# Editing a minibinder against a Lachnospiraceae carbohydrate-binding protein

The target is a carbohydrate-binding domain-containing protein from Lachnospiraceae.

Target sequence: MEYKIYRIADRTQIDQCELFAIDQYLWNSLQTPKAYGRAGYIDGQGIYVEMTCEECDPKRLCNKDKELVYKDSALEAFFAFPEGDISIEKQCIYINFEMNANGALYAEKGYTRENRTLISDVYYQEADCRAKIESDRWCVSVLIPEALLGEITSLEKLKAGQRFYCNFYKISEDDKIQHFGCYSPIESEEPNFHLPICFAKAVIADV

Starting minibinder: LSAKDEEFLTQLAMLLRRLDKVAERMERAPREEAEDDSEDLSPEERAARHARTRARNMYMLGDILEEIAVLEENYLRQ

In silico complex, binder last:
């Protein structure tokens, strides 16, 4: 499974990017709302992601960055960056960006689920996470900054042909509506999105 | 060595490599700033760019040290 992240001039060109569908619902999900998005690369800015979930009245108790967004109805974007001898089967560095319908962002970096740290406050400002709620859906937009990629990898910019890994998720943990949706399916008996070995291949491409 | 010990040492080695790269950037920064002759920037714009680079390097150093501290704390709880 491979996702092409097209280079675009600005976020108004996001509709030229490839659609990803978050349609692999796991762990006995009680609901399977439609969720999907697009990602593009903007030189000088980073990876721009827009995501939508066709879910009415999403739970949204978090209204500030760094609150535990996964306890809400959330859309999530994960990116992993193997380097040198460290392959995707090993502990490569990855980031997790988690967003609710208020535009609250929870974002971490690290090598495992247990050994993670929050990204810096400056990156929350650059990420500029925003959300919009409509009668039958909600959507978010967020930027994964180039500066953050340069902090966690040897890469300052992502150029055409650059390869890495990605996954995208939809979550709700409320017992009555509990669901866990994935773009690339996770092979685990228990709920766990922090498995880079299950991520899709990602490549920066020119249109 | 246990699997947990190997996991810890692997992560620590990766963090130490990142720390070393930041330290090398900081050692080279004064020379690179002195050699900066960007003709499309004013002296004030060049100075602001250099200040942002220094601030980013200091942030990255502190962030890597925090990652090491979290790694150590979790390892010692086993």
């Amino acid at each position: 499974m491979e996702y092409k992240i097209y280079r675009i001039a600005d976020r108004t060109q996001i509709d030229q990017c490839e659609l990803f569908a978050i349609d692999q619902y796991l762990w006995n999900s009680l609901q399977t709302p439609k969720a999907y998005g697009r990602a593009g690369y903007i030189d000088g800015q980073g990876i721009y992601v827009e995501m939508t979930c066709e879910e009415c009245d999403p739970k949204r108790l978090c209204n500030k960055d760094k609150e535990l967004v996964y306890k809400d109805s959330a859309l999530e974007a994960f990116f992993a960056f193997p380097e040198g001898d460290i392959s995707i089967e090993k502990q490569c560095i990855y980031i997790n960006f988690e967003m609710n319908a208020n535009g609250a962002l929870y974002a971490e970096k690290g090598y495992t689920r247990e050994n993670r740290t929050l990204i810096s406050d400056v990156y929350y400002q650059e990420a500029d996470c925003r959300a919009k709620i409509e009668s039958d859906r909600w959507c978010v937009s967020v930027l994964i900054p180039e500066a953050l990629l340069g902090e966690i990898t040897s890469l300052e910019k992502l150029k055409a042909g650059q390869r890495f890994y990605c996954n995208f998720y939809k979550i709700s943990e409320d017992d009555k509506i509990q669901h866990f949706g994935c773009y690339s399916p996770i092979e685990s008996e228990e709920p766990n999105f922090h498995l880079p070995i299950c991520f899709a291949k990602a490549v920066i491409a020119d249109v | 060595l246990s699997a947990k010990d190997e996991e810890f040492l692997t992560q620590l080695a990766m963090l130490l490599r990142r720390l070393d790269k930041v330290a090398e950037r900081m050692e080279r920064a004064p020379r690179e700033e002195a050699e900066d002759d960007s003709e499309d920037l004013s002296p004030e714009e060049r100075a602001a760019r250099h200040a942002r680079t220094r601030a980013r390097n200091m942030y990255m150093l502190g962030d890597i040290l925090e990652e090491i501290a979290v790694l150590e704390e979790n390892y010692l709880r086993q």

Every structure and binding outcome described here is a computational prediction, not a measurement.

Step 1. D63V replaces an aspartate on the binder's second helix with valine. The starting design, our first parent, cannot be placed reliably on the target, so its residues have no trustworthy contacts. The edit is predicted to be harmful and is dropped. The variant's placement is also uncertain, leaving no structural explanation.

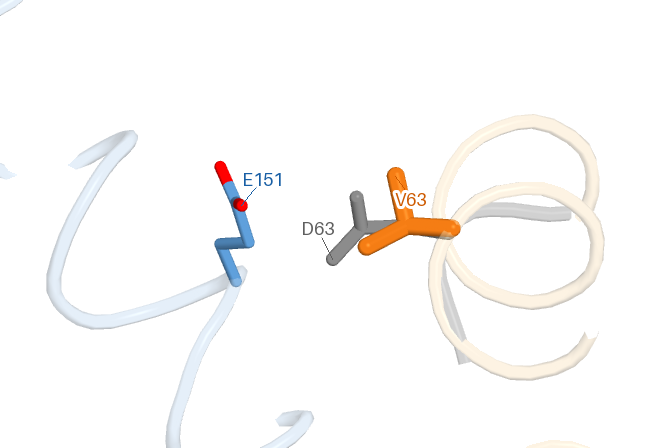
D63V beside target Glu151, with the parent laid onto the variant's pose; close-ups show the old side chain in gray, the new one in orange and target residues in blue. Throughout, dashed lines are the polar contacts of just the one model drawn; the description keeps to bonds found in a majority of the models.

Step 2. R18E reverses a charge on the binder's first helix, while L71E makes a hydrophobic position on the second acidic. Neither old residue has a known partner. The pair is predicted to be harmful, so the parent stays. No dependable complex emerges, and neither glutamate can be singled out.

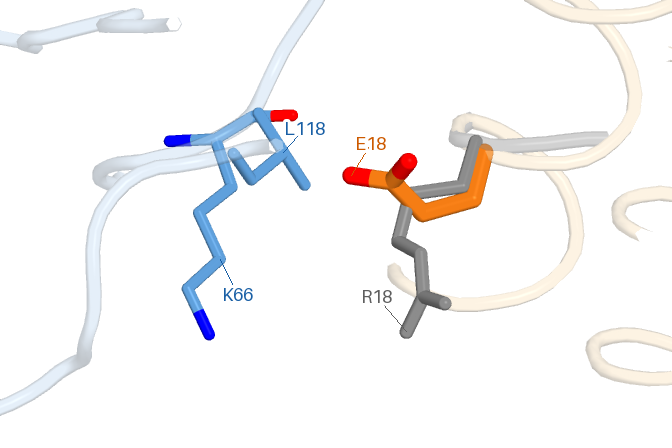
R18E with target Lys66 and Leu118, the parent superimposed on the variant's pose.

Step 3. L15E puts a charge in place of a first-helix leucine, and N74H brings an imidazole ring near the end of the second helix. What the old residues touch is unresolved. Together the edits are predicted to be harmful and are set aside, with the binding geometry still too vague to say why.

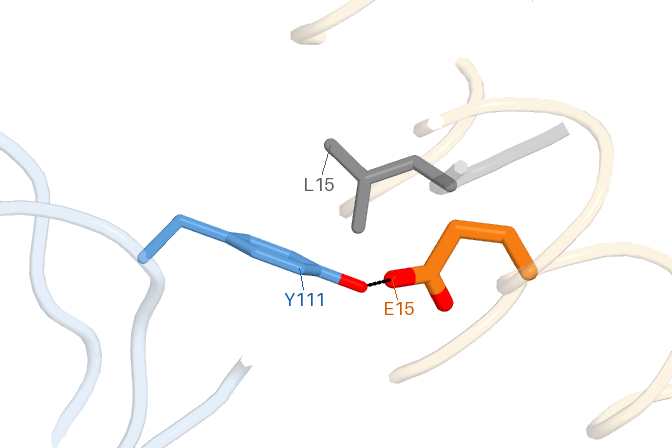
L15E and target Tyr111.

Step 4. D63N removes the charge of binder Asp63, whose partners are undetermined, while roughly keeping its shape. The predicted effect is harmful, and aspartate stays. Since valine also fares worse, the charge may matter here, although there is no reliable pose to support that inference.

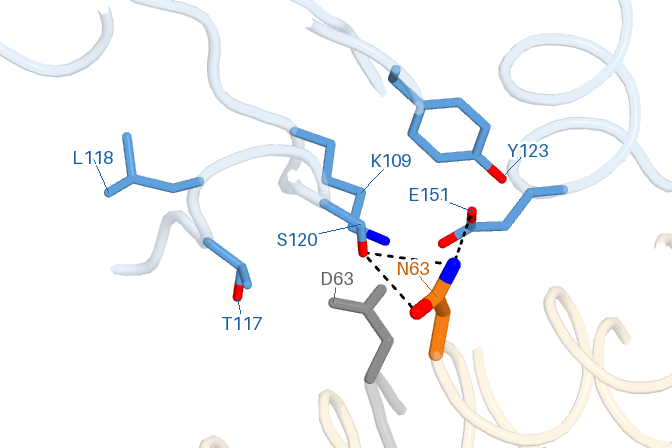
D63N among target Lys109, Ser120, Tyr123 and Glu151.

Step 5. T10N exchanges small polar residues on the first helix, and Y59K trades a second-helix aromatic ring for a flexible, positive side chain. Neither position has established contacts. This combination is predicted to be harmful and is discarded. It yields no settled interface from which to read a cause.

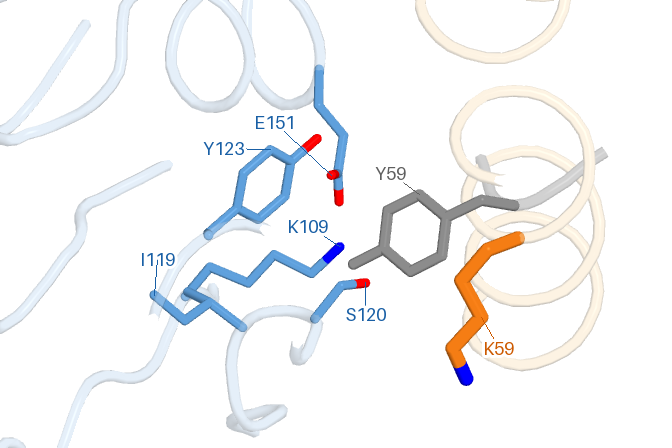
Y59K with target Lys109, Ile119, Ser120, Tyr123 and Glu151.

Step 6. R56L swaps a second-helix arginine, with no assignable partner, for a shorter, nonpolar leucine. In this parent the swap is predicted to be harmful, so it is not kept. Where Leu56 would meet the target is unclear.

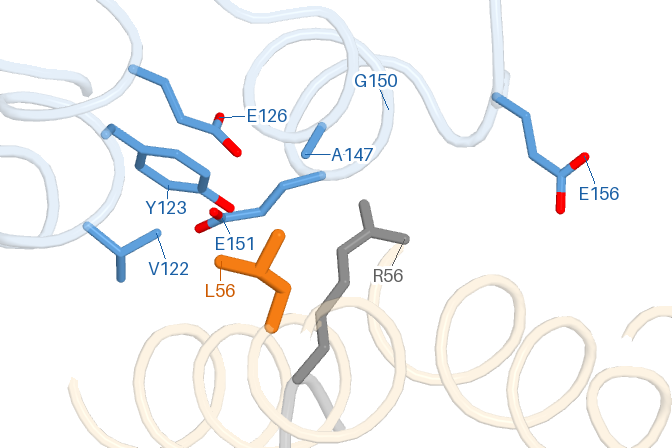
R56L with target Val122, Tyr123, Ala147 and Glu151.

Step 7. V70T adds polarity and N74Y adds aromatic bulk, both late in the second helix, where the parent's contacts are undefined. The edits are predicted to be harmful. Once more the complex is too uncertain to interpret, and the starting design remains the parent.

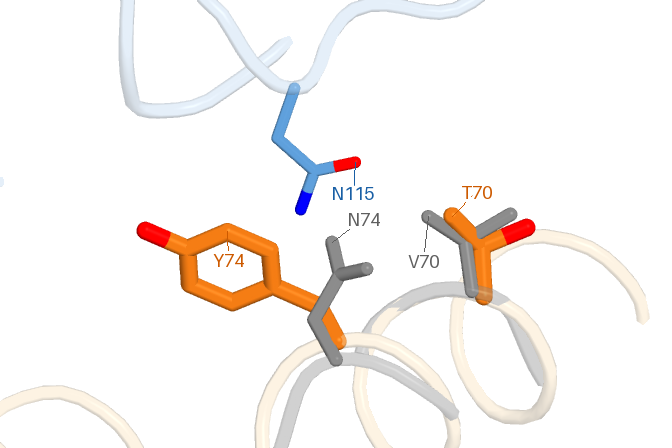
V70T and N74Y near target Asn115, with the parent overlaid on the variant's pose.

Step 8. Q11I replaces a first-helix glutamine, also without a known partner, with a branched hydrophobic residue. It is predicted to be very helpful, and the variant becomes the parent. The binder now takes a well-defined position, with Ile11 nestled against target Gln91 and Tyr111. A nonpolar side chain can cover the tyrosine ring without the cost of stripping water from an amide, which probably anchors the helix on these target loops.

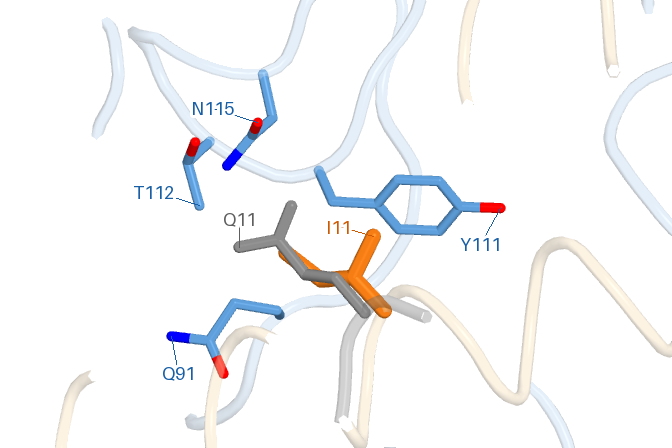
Q11I with target Gln91, Tyr111, Thr112 and Asn115.

Step 9. I11N puts a small amide where binder Ile11 meets target Gln91 and Tyr111. The edit is predicted to be very harmful and is rejected. The defined pose disappears. Both glutamine and asparagine fall far short of isoleucine, suggesting that this patch favors nonpolar surface over an amide of either length.

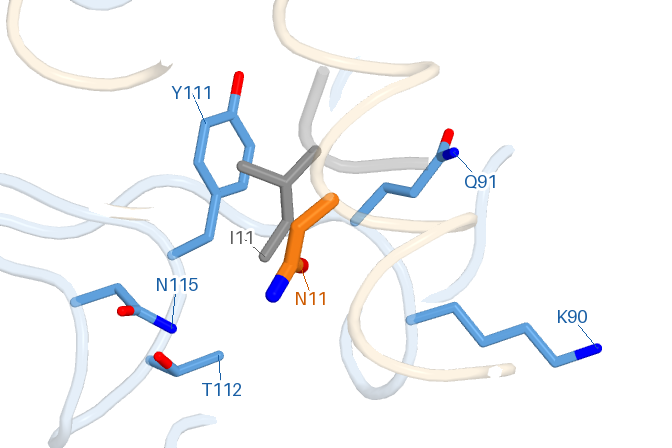
I11N with target Lys90, Gln91, Tyr111, Thr112 and Asn115.

Step 10. I11R, R18V and D63V arrive together. In the parent, Ile11 rests on target Gln91 and Tyr111. Binder Arg18 hydrogen-bonds to target Tyr111 and the Glu151 backbone, and lies against Ile152. Binder Asp63 forms a salt bridge with target Lys109, close to the likewise negative Glu151. The trio is predicted to be very harmful, and the parent stands. No reliable pose survives. Three sets of contacts are disturbed at once, so the blame cannot be apportioned.

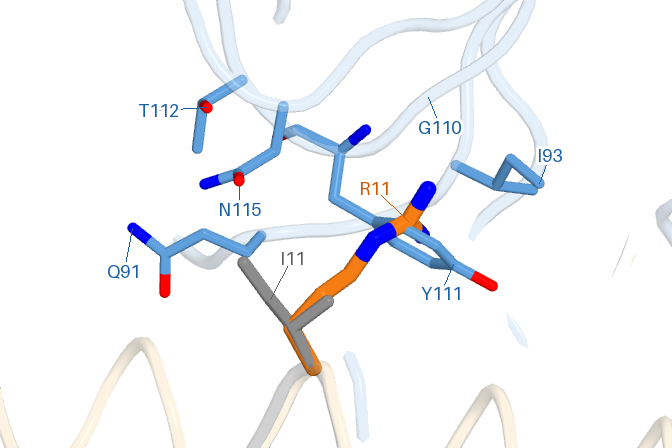
I11R with target Gln91, Ile93, Tyr111 and Asn115, the variant laid onto the parent's pose.

Step 11. R56L and L71N change the second helix, where Arg56 leans on target Ala147 and Leu71 only grazes target Asn115. The pair is predicted to be harmless, but with no real gain it is not adopted. Leu56 keeps the Ala147 contact, and Asn71 hydrogen-bonds to Asn115. Binder Arg17 and Arg28 gain salt bridges to target Glu83 and Glu156, respectively, and binder Arg25 bonds to the target's Gly150 backbone. Meanwhile, binder Arg18 leaves target Ile152, and binder Asn74 loses its hydrogen bonds to target Glu114 and Asn115. The gains and losses plausibly cancel.

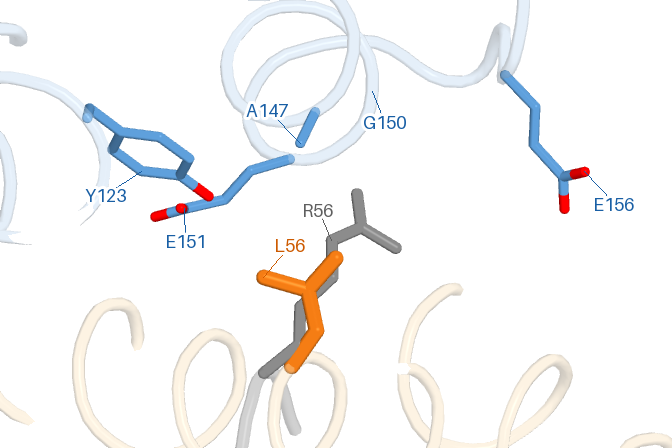
R56L with target Tyr123, Ala147, Gly150, Glu151 and Glu156.

Step 12. D63M places a long, neutral side chain where binder Asp63 pairs with target Lys109 and sits near the like charge of Glu151. It is predicted to be very harmful and is dropped. Met63 only brushes those residues. Binder Thr10 reaches target Gln91, but binder Arg18, Met60 and Glu66 lose their packing against target Ile152, Glu151 and Thr117, respectively. Any relief from charge repulsion seems outweighed by losing the aspartate's interactions, in keeping with the valine and asparagine results.

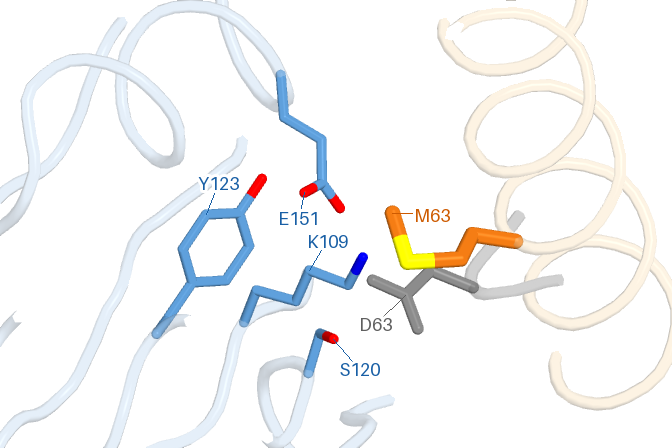
D63M among target Lys109, Ser120, Tyr123 and Glu151.

Step 13. R18N shortens and neutralizes the binder arginine that spans target Tyr111, the Glu151 backbone and Ile152. The predicted effect is very harmful, so arginine stays. Asn18 retains a hydrogen bond to Tyr111 but misses the other partners, and a new contact between binder Ile11 and target Asn115 does not compensate. Arginine's reach and charged tip probably let it tie a target loop and a target helix to the same binder position.

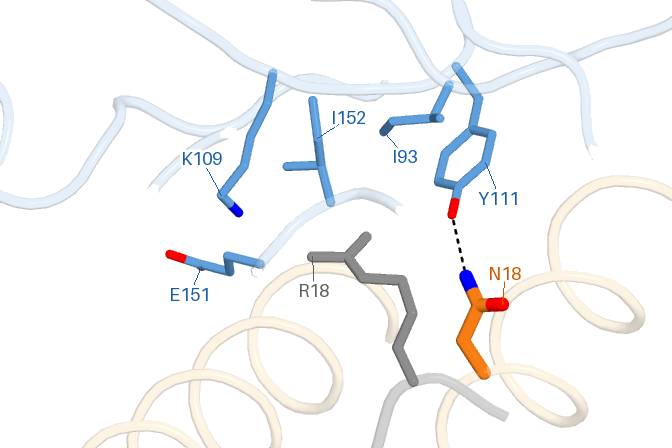
R18N with target Ile93, Lys109, Tyr111, Glu151 and Ile152.

Step 14. E7H substitutes histidine for a glutamate early in the first helix, which lies against target Gln91. The edit is predicted to be harmful and is left behind. His7 still touches Gln91, so the local contacts do not explain the result. On the other helix, Asp63 loses its salt bridge to target Lys109, which may reflect a small shift in how the binder sits.

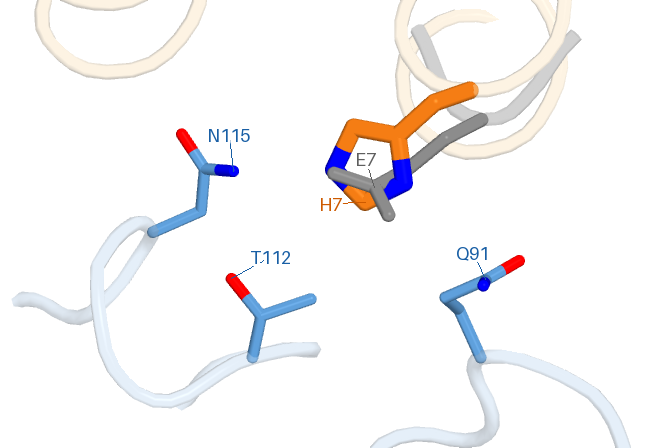
E7H with target Gln91, Thr112 and Asn115.

Step 15. M14Q is combined with R56L and L71N. Met14, on the first helix, contacts target Ile86, Gln91 and Tyr111, while Arg56 meets target Ala147 and Leu71 skims target Asn115. The set is predicted to be helpful, and all three edits enter the parent. Gln14 stays against Ile86 and Tyr111 and adds a hydrogen bond to the Gln91 backbone. Leu56 touches target Val122, and Asn71 bonds to Asn115 as binder Asn74 loses that bond. Binder Lys21 also engages target Ser154 and the backbones of Gly150 and Thr153. Because the other two edits make little difference in step 11, M14Q appears responsible, at least in their company. Glutamine likely fills much the same space as methionine while offering an amide to the loop backbone.

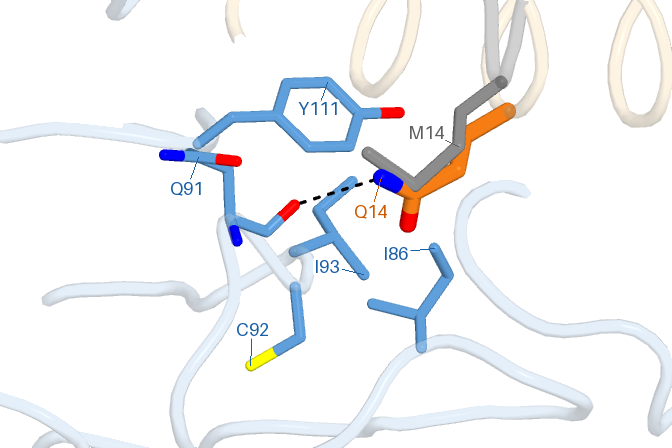
M14Q with target Ile86, Gln91, Cys92, Ile93 and Tyr111.

Step 16. E7Q neutralizes the binder glutamate beside target Gln91, and Y59V shrinks the binder tyrosine resting on target Val122. Together they are predicted to be helpful, and both are carried forward. Gln7 keeps the Gln91 contact, while Val59 makes only glancing contact with target Ser120, Val122 and Tyr123. Binder Val70 leaves target Thr117, and binder Asn71 and Asn74 lose hydrogen bonds to target Asn115 and Glu114, respectively. These changes do not explain the gain, and neither edit can be credited alone.

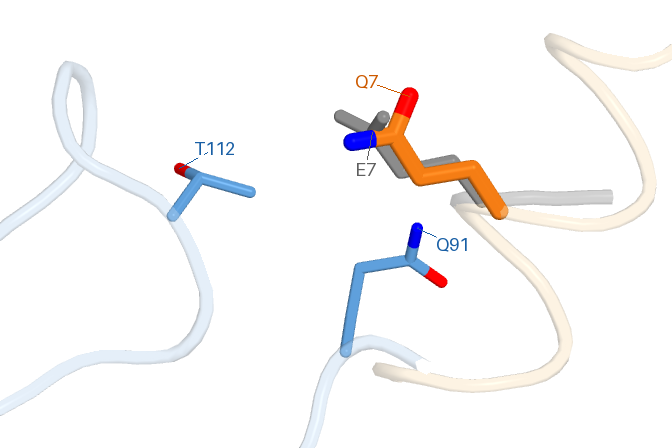
E7Q with target Gln91 and Thr112.

Step 17. Q14P and L15I alter neighbors on the first helix. Both old residues touch target Tyr111, and Gln14 also meets Ile86 and bonds to the Gln91 backbone. The pair is predicted to be harmful, leaving the parent unchanged. Pro14 and Ile15 each contact only Tyr111. Binder Gln7 leaves Gln91, Arg18 loses its salt bridge to target Glu151, and Lys21 loses its bond to target Gly150, despite new interactions from binder Arg17 and Arg25. Proline may contribute, since it lacks glutamine's amide and tends to distort helices, but its effect is not isolated.

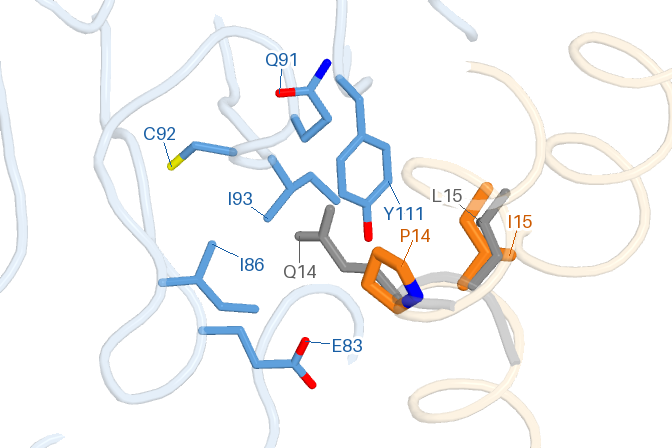
Q14P and L15I with target Glu83, Ile86, Gln91 and Tyr111.

Step 18. Q7K, R18P and E67K involve both helices. In the parent, Gln7 touches target Gln91, Arg18 engages target Tyr111, Glu151 and Ile152, and Glu67 forms a salt bridge with target Lys109 near Glu151. The combination is predicted to be very harmful and is rejected. The binder adopts a different pose: Lys7 brushes target Leu61, Pro18 has no consistent partner, and Lys67 meets target Tyr106 and Leu118 while pairing with Glu108. Losing the arginine, placing proline within a helix and presenting a positive charge to Lys109 could each disfavor the parent's arrangement.

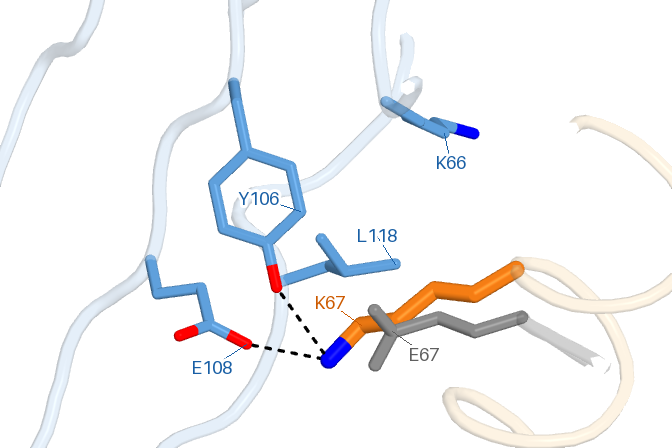
E67K with target Lys66, Tyr106, Glu108 and Leu118, the parent superimposed on the variant's pose.

The best design overall comes from step 16 and carries E7Q, Q11I, M14Q, R56L, Y59V and L71N. It is predicted to be far better than the start, with a confidently modelled interface.

Final minibinder: LSAKDEQFLTILAQLLRRLDKVAERMERAPREEAEDDSEDLSPEERAARHARTRALNMVMLGDILEEIAVNEENYLRQ

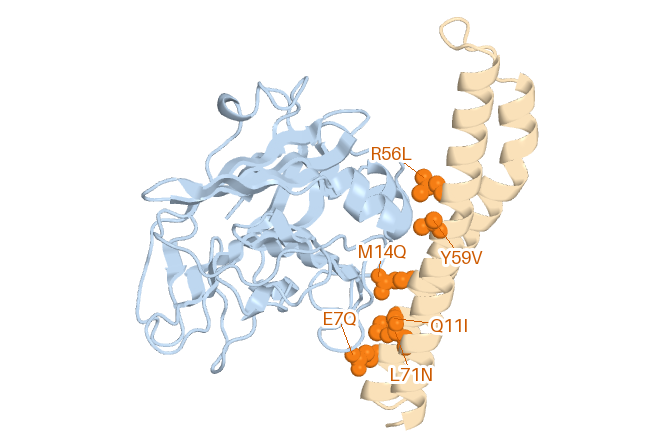
The whole final complex, with the target in pale blue, the binder in pale orange and side chains that differ from the start as orange spheres.

Against this target, the predictions favor a first helix that gathers around target Tyr111. The clearest preferences are hydrophobic isoleucine at binder position 11 and a long, positive arginine at 18 that reaches on to target Glu151 and Ile152. Glutamine suits position 14, combining packing with a backbone hydrogen bond, and binder Gln7 and Leu15 fill out this patch. Further along, binder Lys21 and Arg25 form salt bridges with target Glu156, though neither is tested by an edit.

On the second helix, the predictions favor aspartate at 63, which in the final model lies against target Lys109 and Glu151 and hydrogen-bonds to Ser120, while binder Glu67 supplies the salt bridge to Lys109. Binder Leu56, Met60, Glu66, Val70 and Asn74 extend the packing, with less evidence for their individual preferences. The edits to avoid are polar residues at 11, shorter neutral ones at 18, uncharged ones at 63, histidine at 7 and, more tentatively, proline within the first helix.